# Side-chain swaps in an antibody against a streptococcal DUF4325 protein

Target, a DUF4325 domain-containing protein from Streptococcus: MEIVNVKEVIGSKLATSSDKGLLLYKILVEKVSNKEPVTVDFSDIKTVIPSFTNKAFGKLFDVINLTEYKDLIRYNEDINELFMDCINYSIENSTTKREQYKAEMNKMYQEIEEQNA

Starting antibody Fv, each chain numbered sequentially: VH: EVQLVESGGGLVQPGGSLRLSCAASGFYVQLRAMNWVRQAPGKGLEWVGEIGNEGDGGTTHYAESVKGRFTISRDDSKNSLYLQMNSLKTEDTAVYYCARKLWLVGLPPKSFANSDPWGQGTTVTVSS VL: DIVMTQTPLSLSVTPGQPASISCKSSQSLLNIFGNIVLNWVLQKPGQSPQRLIYEASNRASGVPDRFSGSGSGTDFTLKISRVEAEDVGVYYCMQDLRFLTFGQGTKLEIK

The predicted pose of the binder on its target:
């Protein structure tokens, strides 16, 4: 399993901007598109906030689902709980928007079926 | 280490007001749905209300028994949750706990098994 | 709202014997991420509630392996393989899918 060191990817101990989040996203999206398992290593990071994790992790759900995420993405075992909270917040936010979209599409199809009945 | 510390309880007369505080450490209160729960003397645990995370706009919900009288708020700069209790009744006498949402969307870190959902509680007594 | 129903409400057990507590929910506790958001909580006399089991079957840190949780959908069980004196207290099941709702509690006592 390949290891992606976040500090090396973003060139900083501070994972605090969407620009830095995009740097990590570009690595991760390539790995998950190739179905390559990866461990994301936050060991050298001091700070994480949602603007970073929204871009690095939330955006992945444009191209993968939760099953694929669970299969392909791991973290260092000693990852700070604050960092995991930010990551999980970004994933929850992203996937909730997608569930809302699915519900809207299902409603639209149900209305079309009723019109054609 | 995740910790929740409730404070602000005390003795108050019916019709009075009281504000409870919940100081959190080890996680950010704005990133999780947060709840108030209470336990009247000799009774079971009762949900009081919830404030949603920042991503859902911090929407609040309340048990019918407190709706219109209690207000939940959050202060991100102090990493704290509040319960404003107005028009207090003797039925509101309880130990009050704040609690965080216990499940994760993604893969939990190993330390997640160490987390408790609540603090030690703060006691509110409403009596003449 | 999700209603949680516990049985029995009181349980008196001889030390060393097993105990079993049932919890039923009014709807499925499976969330969209595949997690079963059912917890078991113990409140020992004079203490605040403490988590025993999360996601129906996982023991919280420091919880002895004589405690086990099982179940899915709407039916859940907490088992204690050999009850000890320190296990006395009130056991609650709790769901965290939509708000936080609790069973009525099961008071465990030693005979």
């Amino acid at each position: 399993m390949e290891i992606v060191n976040v500090k090396e990817v973003i060139g900083s101990k501070l994972a605090t901007s969407s620009d830095k989040g995009l740097l990590l996203y570009k690595i991760l999206v390539e790995k998950v598109s190739n179905k390559e398992p990866v461990t994301v290593d936050f060991s050298d990071i001091k700070t994480v906030i949602p603007s970073f994790t929204n871009k690095a992790f939330g955006k992945l759900f444009d191209v993968i689902n939760l099953t694929e995420y669970k299969d392909l993405i791991r973290y260092n075992e000693d990852i700070n709980e604050l960092f995991m909270d930010c990551i999980n917040y970004s994933i929850e936010n992203s996937t909730t928007k997608r569930e809302q979209y699915k519900a809207e599409m299902n409603k639209m199809y149900q209305e079309i079926e009723e019109q054609n009945a | 280490e995740v910790q929740l510390v409730e404070s602000g309880g005390g003795l108050v007369q019916p019709g009075g007001s009281l504000r409870l505080s919940c100081a959190a450490s080890g996680f950010y209160v704005q990133l999780r749905a947060m709840n108030w729960v209470r336990q009247a003397p000799g009774k079971g645990l009762e949900w009081v209300g919830e404030i949603g995370n920042e991503g859902d706009g911090g929407t609040t919900h309340y048990a019918e028994s407190v709706k219109g009288r209690f207000t939940i708020s959050r202060d991100d700069s102090k990493n704290s949750l509040y319960l404003q209790m107005n028009s207090l009744k003797t039925e509101d006498t309880a130990v009050y706990y704040c609690a965080r949402k216990l499940w994760l969307v993604g893969l939990p870190p190993k330390s997640f098994a160490n987390s408790d959902p609540w603090g030690q509680g703060t006691t509110v007594t409403v009596s003449s | 709202d999700i209603v949680m129903t516990q049985t029995p409400l009181s349980l008196s057990v001889t030390p060393g014997q097993p105990a079993s507590i049932s919890c039923k929910s009014s709807q499925s506790l499976l969330n969209i991420f595949g997690n079963i958001v059912l917890n078991w909580v113990l409140q020992k006399p004079g203490q605040s509630p403490q988590r025993l089991i999360y996601e129906a079957s996982n023991r919280a840190s420091g919880v002895p392996d004589r405690f086990s949780g099982s179940g899915s959908g709407t039916d859940f069980t907490l088992k204690i393989s050999r009850v000890e004196a320190e296990d006395v207290g009130v056991y609650y099941c709790m769901q965290d899918l939509r708000f936080l709702t609790f069973g009525q509690g099961t008071k465990l006592e030693i005979k």

None of these antibodies has been made or tested; all structures and binding effects are computed predictions.

## Heavy-chain F27->K + L31->V

In CDR-H1, F27 grazes target L82 and D85, while L31 rests against target P50, C86 and Y89. With both swaps, the design is a weaker predicted binder than the start. The antibody shifts, K27 finds no steady partner and V31 makes only glancing contact, suggesting that valine is too short here.

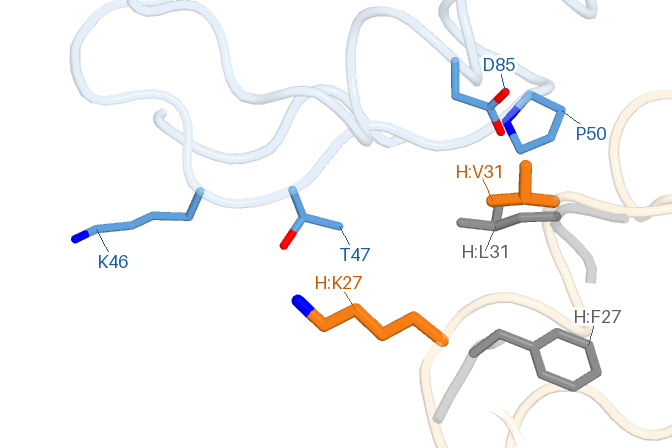
Heavy-chain F27->K + L31->V near target P50 and D85, with old side chains gray, new ones orange and target residues blue. Here and below, any dashes link polar atoms that lie close in one sampled model; the description keeps to bonds found in a majority of the models.

## Heavy-chain N53->Y + F112->Y

N53 in CDR-H2 lies against target Y89, and F112 in CDR-H3 brushes target E81. With these swaps, predicted binding suffers. Y53 still meets target Y89, while Y112 holds no steady contact. The contacts do not explain the loss.

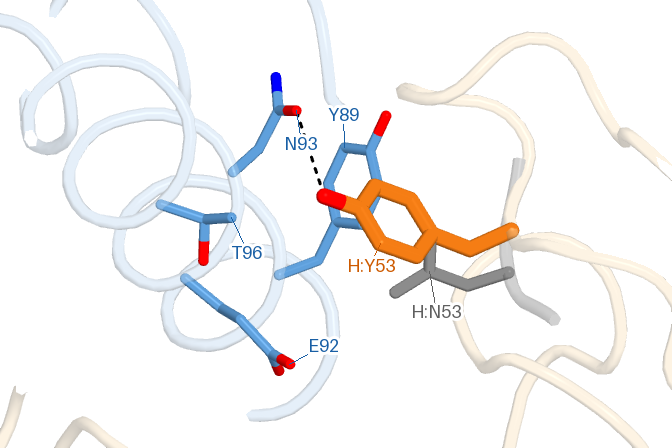
Heavy-chain N53->Y near target Y89, E92 and N93.

## Heavy-chain A33->P + V105->F + N114->D

V105 in CDR-H3 sits on target I91 and E92; A33 and N114 lack steady contacts. The predicted outcome is a loss of affinity. F105 additionally reaches target L66, Y69 and N88, so broader contact is no guarantee of improvement. The ring may fit poorly, or the other swaps may disturb their loops.

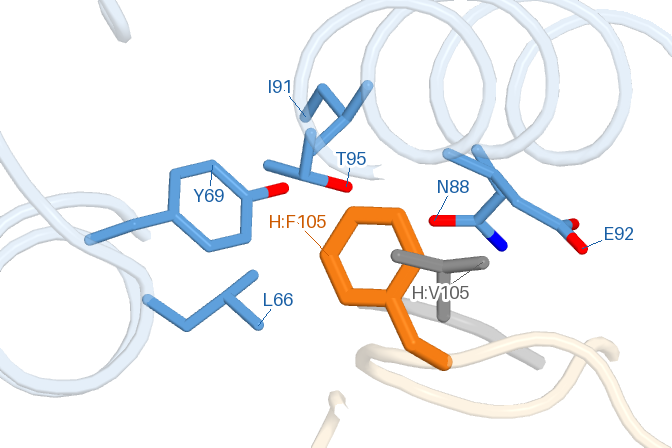
Heavy-chain V105->F among target L66, Y69, I91 and E92.

## Heavy-chain L104->Q + K110->P

In CDR-H3, L104 skims target D85 and N88, and K110 skims target E77. This variant is a stronger predicted binder and replaces the start as the working design. Q104 lies against target E92 with a backbone hydrogen bond, and P110 meets target M84. Heavy-chain G106 and L107 also gain contacts, so proline's restricted backbone may favor a better-fitting loop, though neither swap is tried alone.

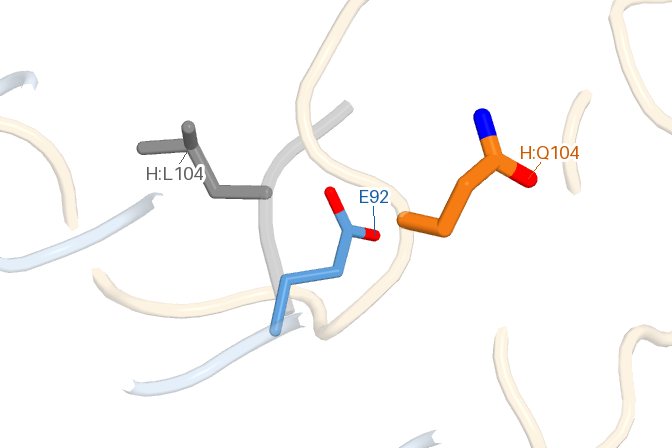
Heavy-chain L104->Q beside target E92.

## Heavy-chain A113->K + light-chain N58->K

Neither A113 in CDR-H3 nor N58 in CDR-L2 steadily touches the target. Modelled binding improves, and both swaps carry forward. The lysines make no steady contact either, but CDR-H3 trades some contacts for others, including a backbone hydrogen bond from V105 to target E92. Added positive charge may suit this acidic surface.

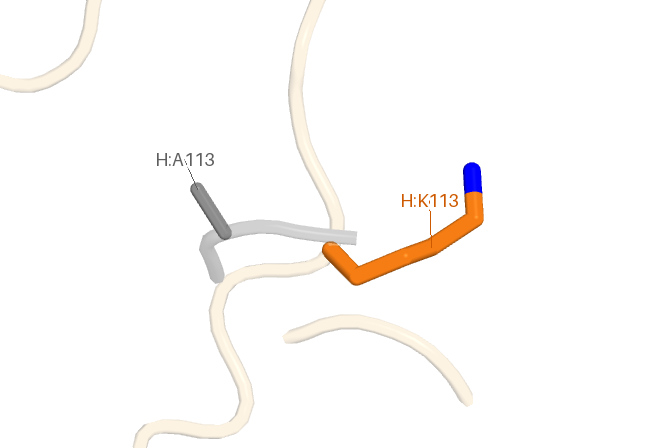
Heavy-chain A113->K, with no target residue close enough to draw.

## Heavy-chain G26->L + R100->V

G26 in CDR-H1 brushes target L82, and R100 in CDR-H3 brushes target D85. The prediction is lower affinity than the working design. The pose moves, L26 touches only lightly, and light-chain N35 loses its hydrogen bond to target K70. Removing a positive charge near target D85 may contribute.

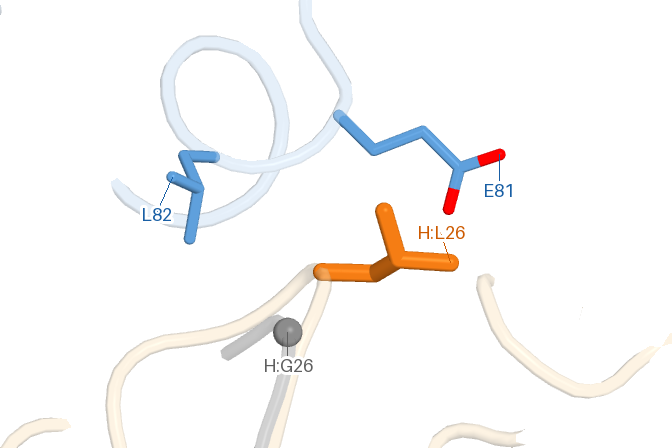
Heavy-chain G26->L near target E81 and L82.

## Heavy-chain R32->F + W103->F + L107->V

R32 in CDR-H1 forms a salt bridge with target D85. In CDR-H3, W103 hydrogen-bonds to that aspartate and covers it along with target N88, Y89 and E92, while L107 has no steady partner. The variant is predicted to bind more strongly and becomes the working design.

F32 now rests on target D85, F103 keeps the tryptophan's packing, and V107 settles against target L66, Y69 and I91. Filling that hydrophobic patch plausibly outweighs the lost polar bonds, although the swaps' contributions cannot be separated.

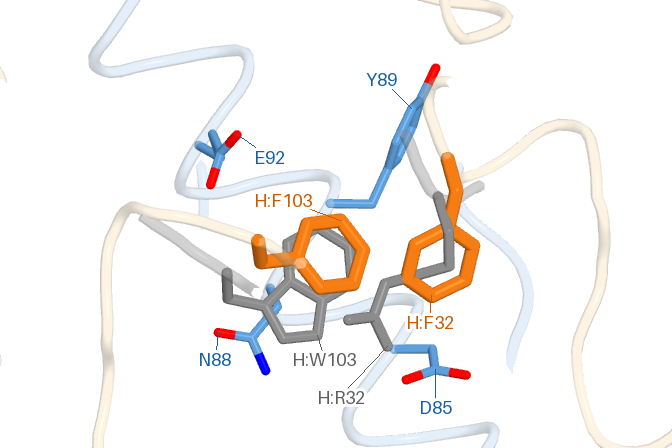
Heavy-chain R32->F + W103->F with target D85, N88, Y89 and E92.

## Heavy-chain G106->T + P109->S

In CDR-H3, G106 makes a backbone hydrogen bond to target K70, and P109 leans on target M84. Predicted binding is essentially unaffected, so the working design stays. S109 keeps its contact, while T106 only grazes target K70, suggesting that the hydrogen bond is dispensable.

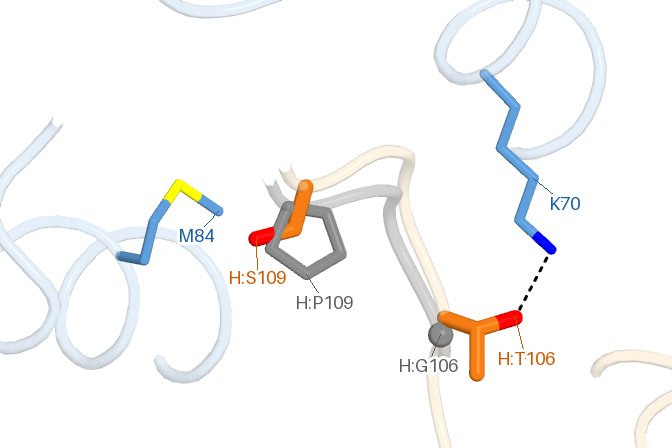
Heavy-chain G106->T + P109->S near target K70 and M84.

## Heavy-chain Q104->G + V105->N

Both CDR-H3 residues form backbone hydrogen bonds to target E92, and V105 also nestles against target L66, I91 and E92. The computed outcome is a loss of affinity. N105 adds hydrogen bonds to target E92 and T95 but leaves target I91. These bonds may not repay the cost of taking an amide out of water into a partly oily site, and glycine may loosen the loop.

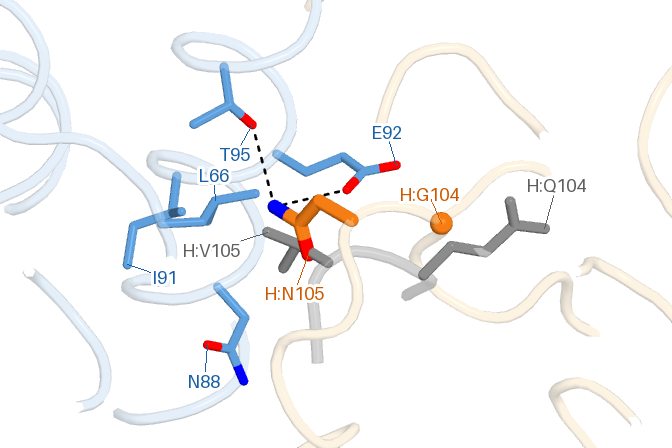
Heavy-chain Q104->G + V105->N near target I91, E92 and T95.

## Heavy-chain G55->L + V105->W

G55 in CDR-H2 makes a backbone hydrogen bond to target Y89, and V105 contacts target L66, I91 and E92. This variant is a far weaker predicted binder. It cannot be placed reliably on the target, so its contacts are unknown. Tryptophan may be too bulky, or leucine may distort a turn that needs glycine.

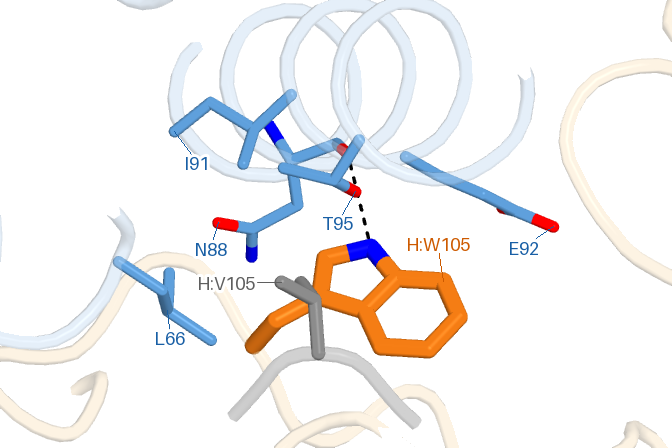
Heavy-chain V105->W with target L66, I91 and E92.

## Heavy-chain L102->G + P109->S + S111->G

Of these CDR-H3 residues, only P109 has a steady partner, target M84. Modelled binding hardly changes, and the swaps are not kept. None of the new residues holds a contact, which suggests that the proline's packing contributes little.

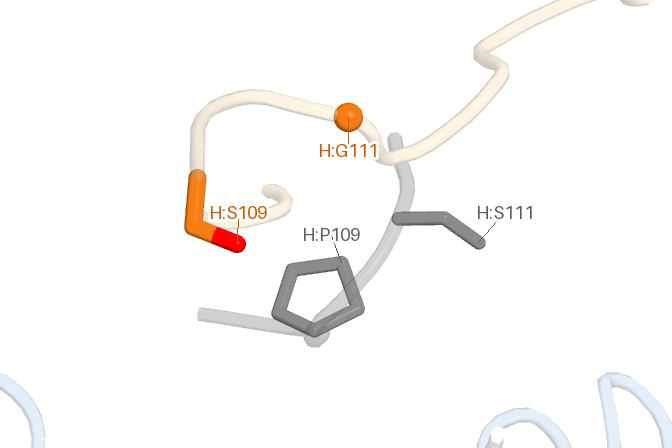
Heavy-chain P109->S + S111->G, with no target residue near enough to show.

## Heavy-chain F27->H + L31->N

In CDR-H1, F27 skims target L82 and D85, while L31 presses on target D85, C86 and Y89. The predicted outcome is a large loss of affinity. N31 makes only faint contact, the antibody shifts, and heavy-chain V105 loses its backbone bond to target E92. Leucine probably anchors the pose, though both designs that replace it also replace F27.

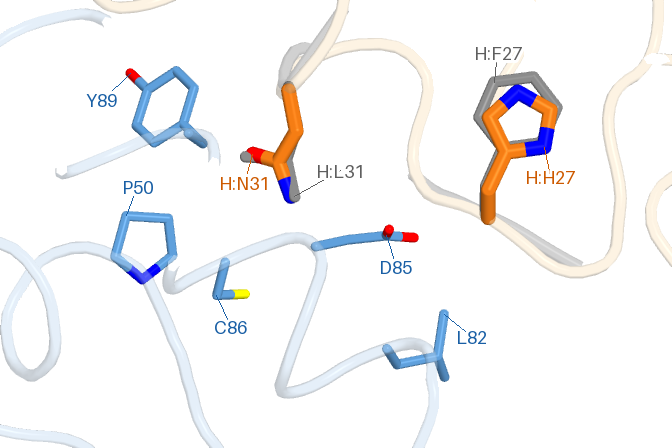
Heavy-chain F27->H + L31->N near target L82, C86 and Y89.

## Heavy-chain F103->G + P110->K

In CDR-H3, F103 spans target D85, N88, Y89 and E92, and P110 brushes target M84. The variant is expected to bind more weakly than the working design. G103 merely grazes target E92, K110 grazes target E81, and heavy-chain V105 and V107 lose contacts. The missing ring likely supported the neighboring loop as well as covering the helix.

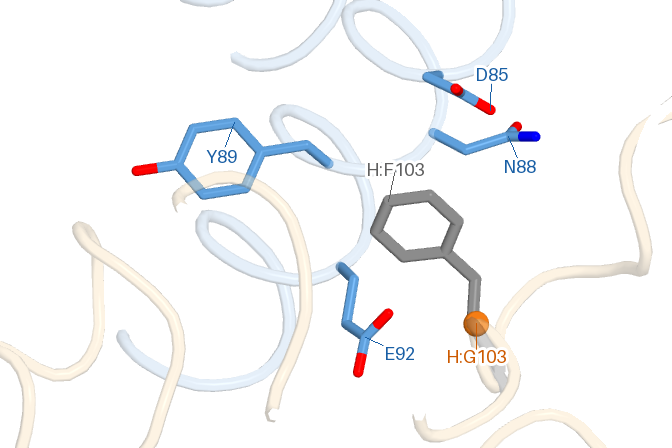
Heavy-chain F103->G facing target D85, N88, Y89 and E92.

## Heavy-chain G26->V + P108->I + K113->H

These residues touch only lightly: G26 at target L82, P108 at target K70, Y75 and M84, and K113 at target E81. Predicted binding stays about level, leaving the working design in place. I108 sits more firmly on target M84 while the others remain marginal, again suggesting that this methionine offers little.

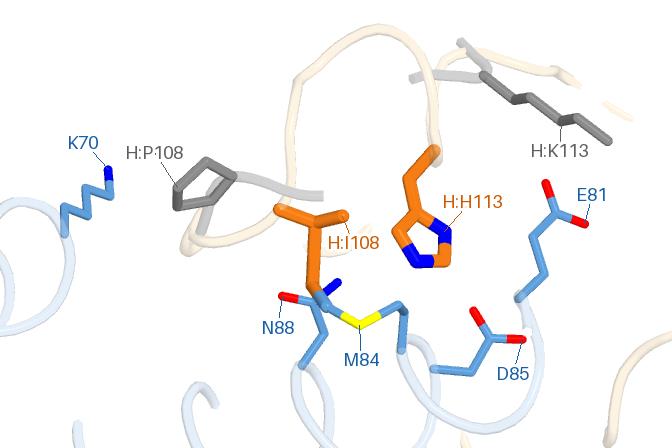
Heavy-chain P108->I + K113->H near target K70, E81 and M84.

## Heavy-chain E54->D + P109->S + P110->Q

E54 in CDR-H2 grazes target Y89; P109 rests on target M84, which P110 just reaches. The prediction is no appreciable change in affinity, and nothing carries forward. D54 keeps its light touch, S109 loses contact and Q110 brushes target E77. Neither proline appears essential in this working design.

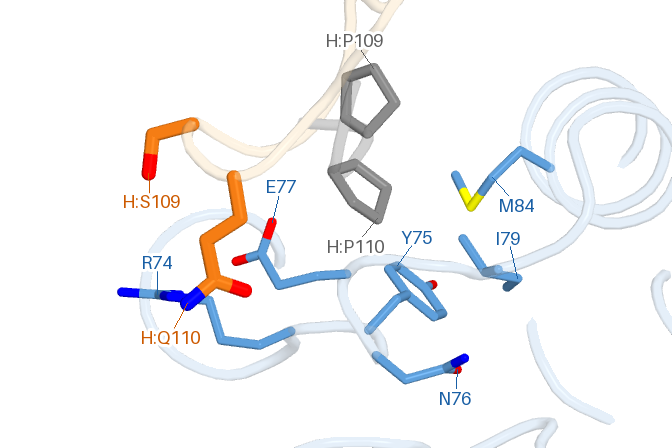
Heavy-chain P109->S + P110->Q near target E77, I79 and M84.

## Heavy-chain P108->F + P110->L

Both CDR-H3 prolines skim target M84, and P108 also skims target K70 and Y75. The variant is predicted to bind about equally well and is not adopted. F108 only brushes target K70 and L110 has no steady partner, so the added hydrophobic bulk seems to go unused.

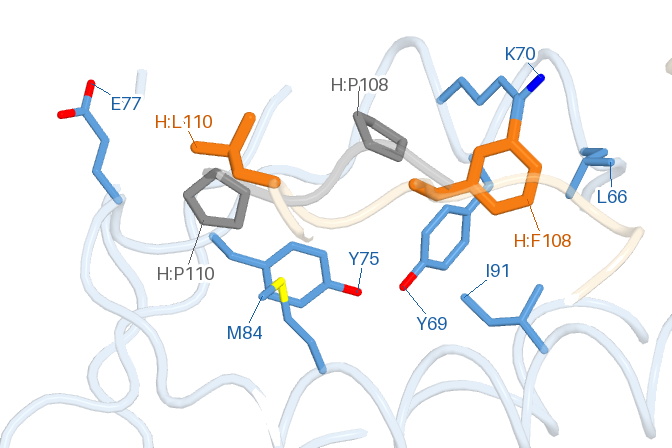
Heavy-chain P108->F + P110->L near target K70, Y75 and M84.

## Heavy-chain Y28->N + F103->E

Y28 in CDR-H1 lies on target L82, and F103 covers target D85, N88, Y89 and E92. With this pair, modelled binding suffers. N28 loses contact, E103 only grazes target N88, and heavy-chain Q104 and V105 lose their backbone bonds to target E92. Besides the lost packing, glutamate is probably repelled by target D85 and E92.

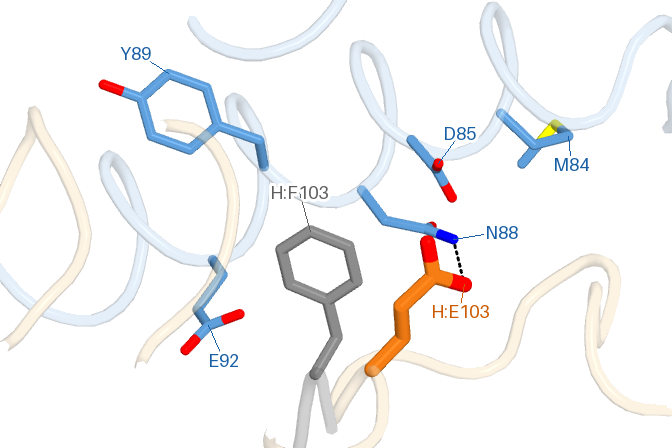
Heavy-chain F103->E near target D85, N88 and E92.

## What this target wants from a binder

The best design carries heavy-chain R32->F + W103->F + L104->Q + L107->V + K110->P + A113->K and light-chain N58->K. It is predicted to bind far better than the start.

Final sequence: VH: EVQLVESGGGLVQPGGSLRLSCAASGFYVQLFAMNWVRQAPGKGLEWVGEIGNEGDGGTTHYAESVKGRFTISRDDSKNSLYLQMNSLKTEDTAVYYCARKLFQVGVPPPSFKNSDPWGQGTTVTVSS VL: DIVMTQTPLSLSVTPGQPASISCKSSQSLLNIFGNIVLNWVLQKPGQSPQRLIYEASKRASGVPDRFSGSGSGTDFTLKISRVEAEDVGVYYCMQDLRFLTFGQGTKLEIK

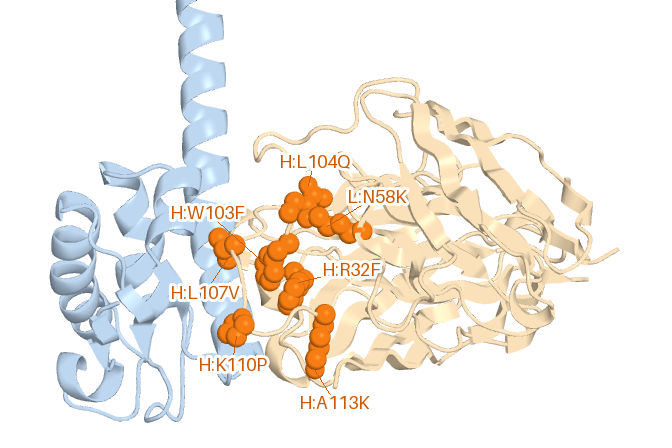
The final complex, with the target pale blue, the antibody pale orange and side chains that differ from the start as orange spheres.

Because the swaps come in groups, each position's preference is an inference. The predictions favor hydrophobic cover for the target helix around D85 and Y89: leucine at heavy-chain 31 and an aromatic ring at 103, with heavy-chain Y28 and F32 alongside. They favor compact valines at heavy-chain 105 and 107 against the target's L66, Y69 and I91 patch, and backbone hydrogen bonds from heavy-chain 104 and 105 to target E92. Heavy-chain N53 and G55 hold target Y89, while light-chain I32 and F33, never varied, complete the interface. Heavy-chain 106 and 108 to 110 tolerate varied side chains.

The predictions argue against shrinking heavy-chain 31 or making it polar, placing bulky or polar side chains at heavy-chain 105, and trading the ring at heavy-chain 103 for glycine or an acid.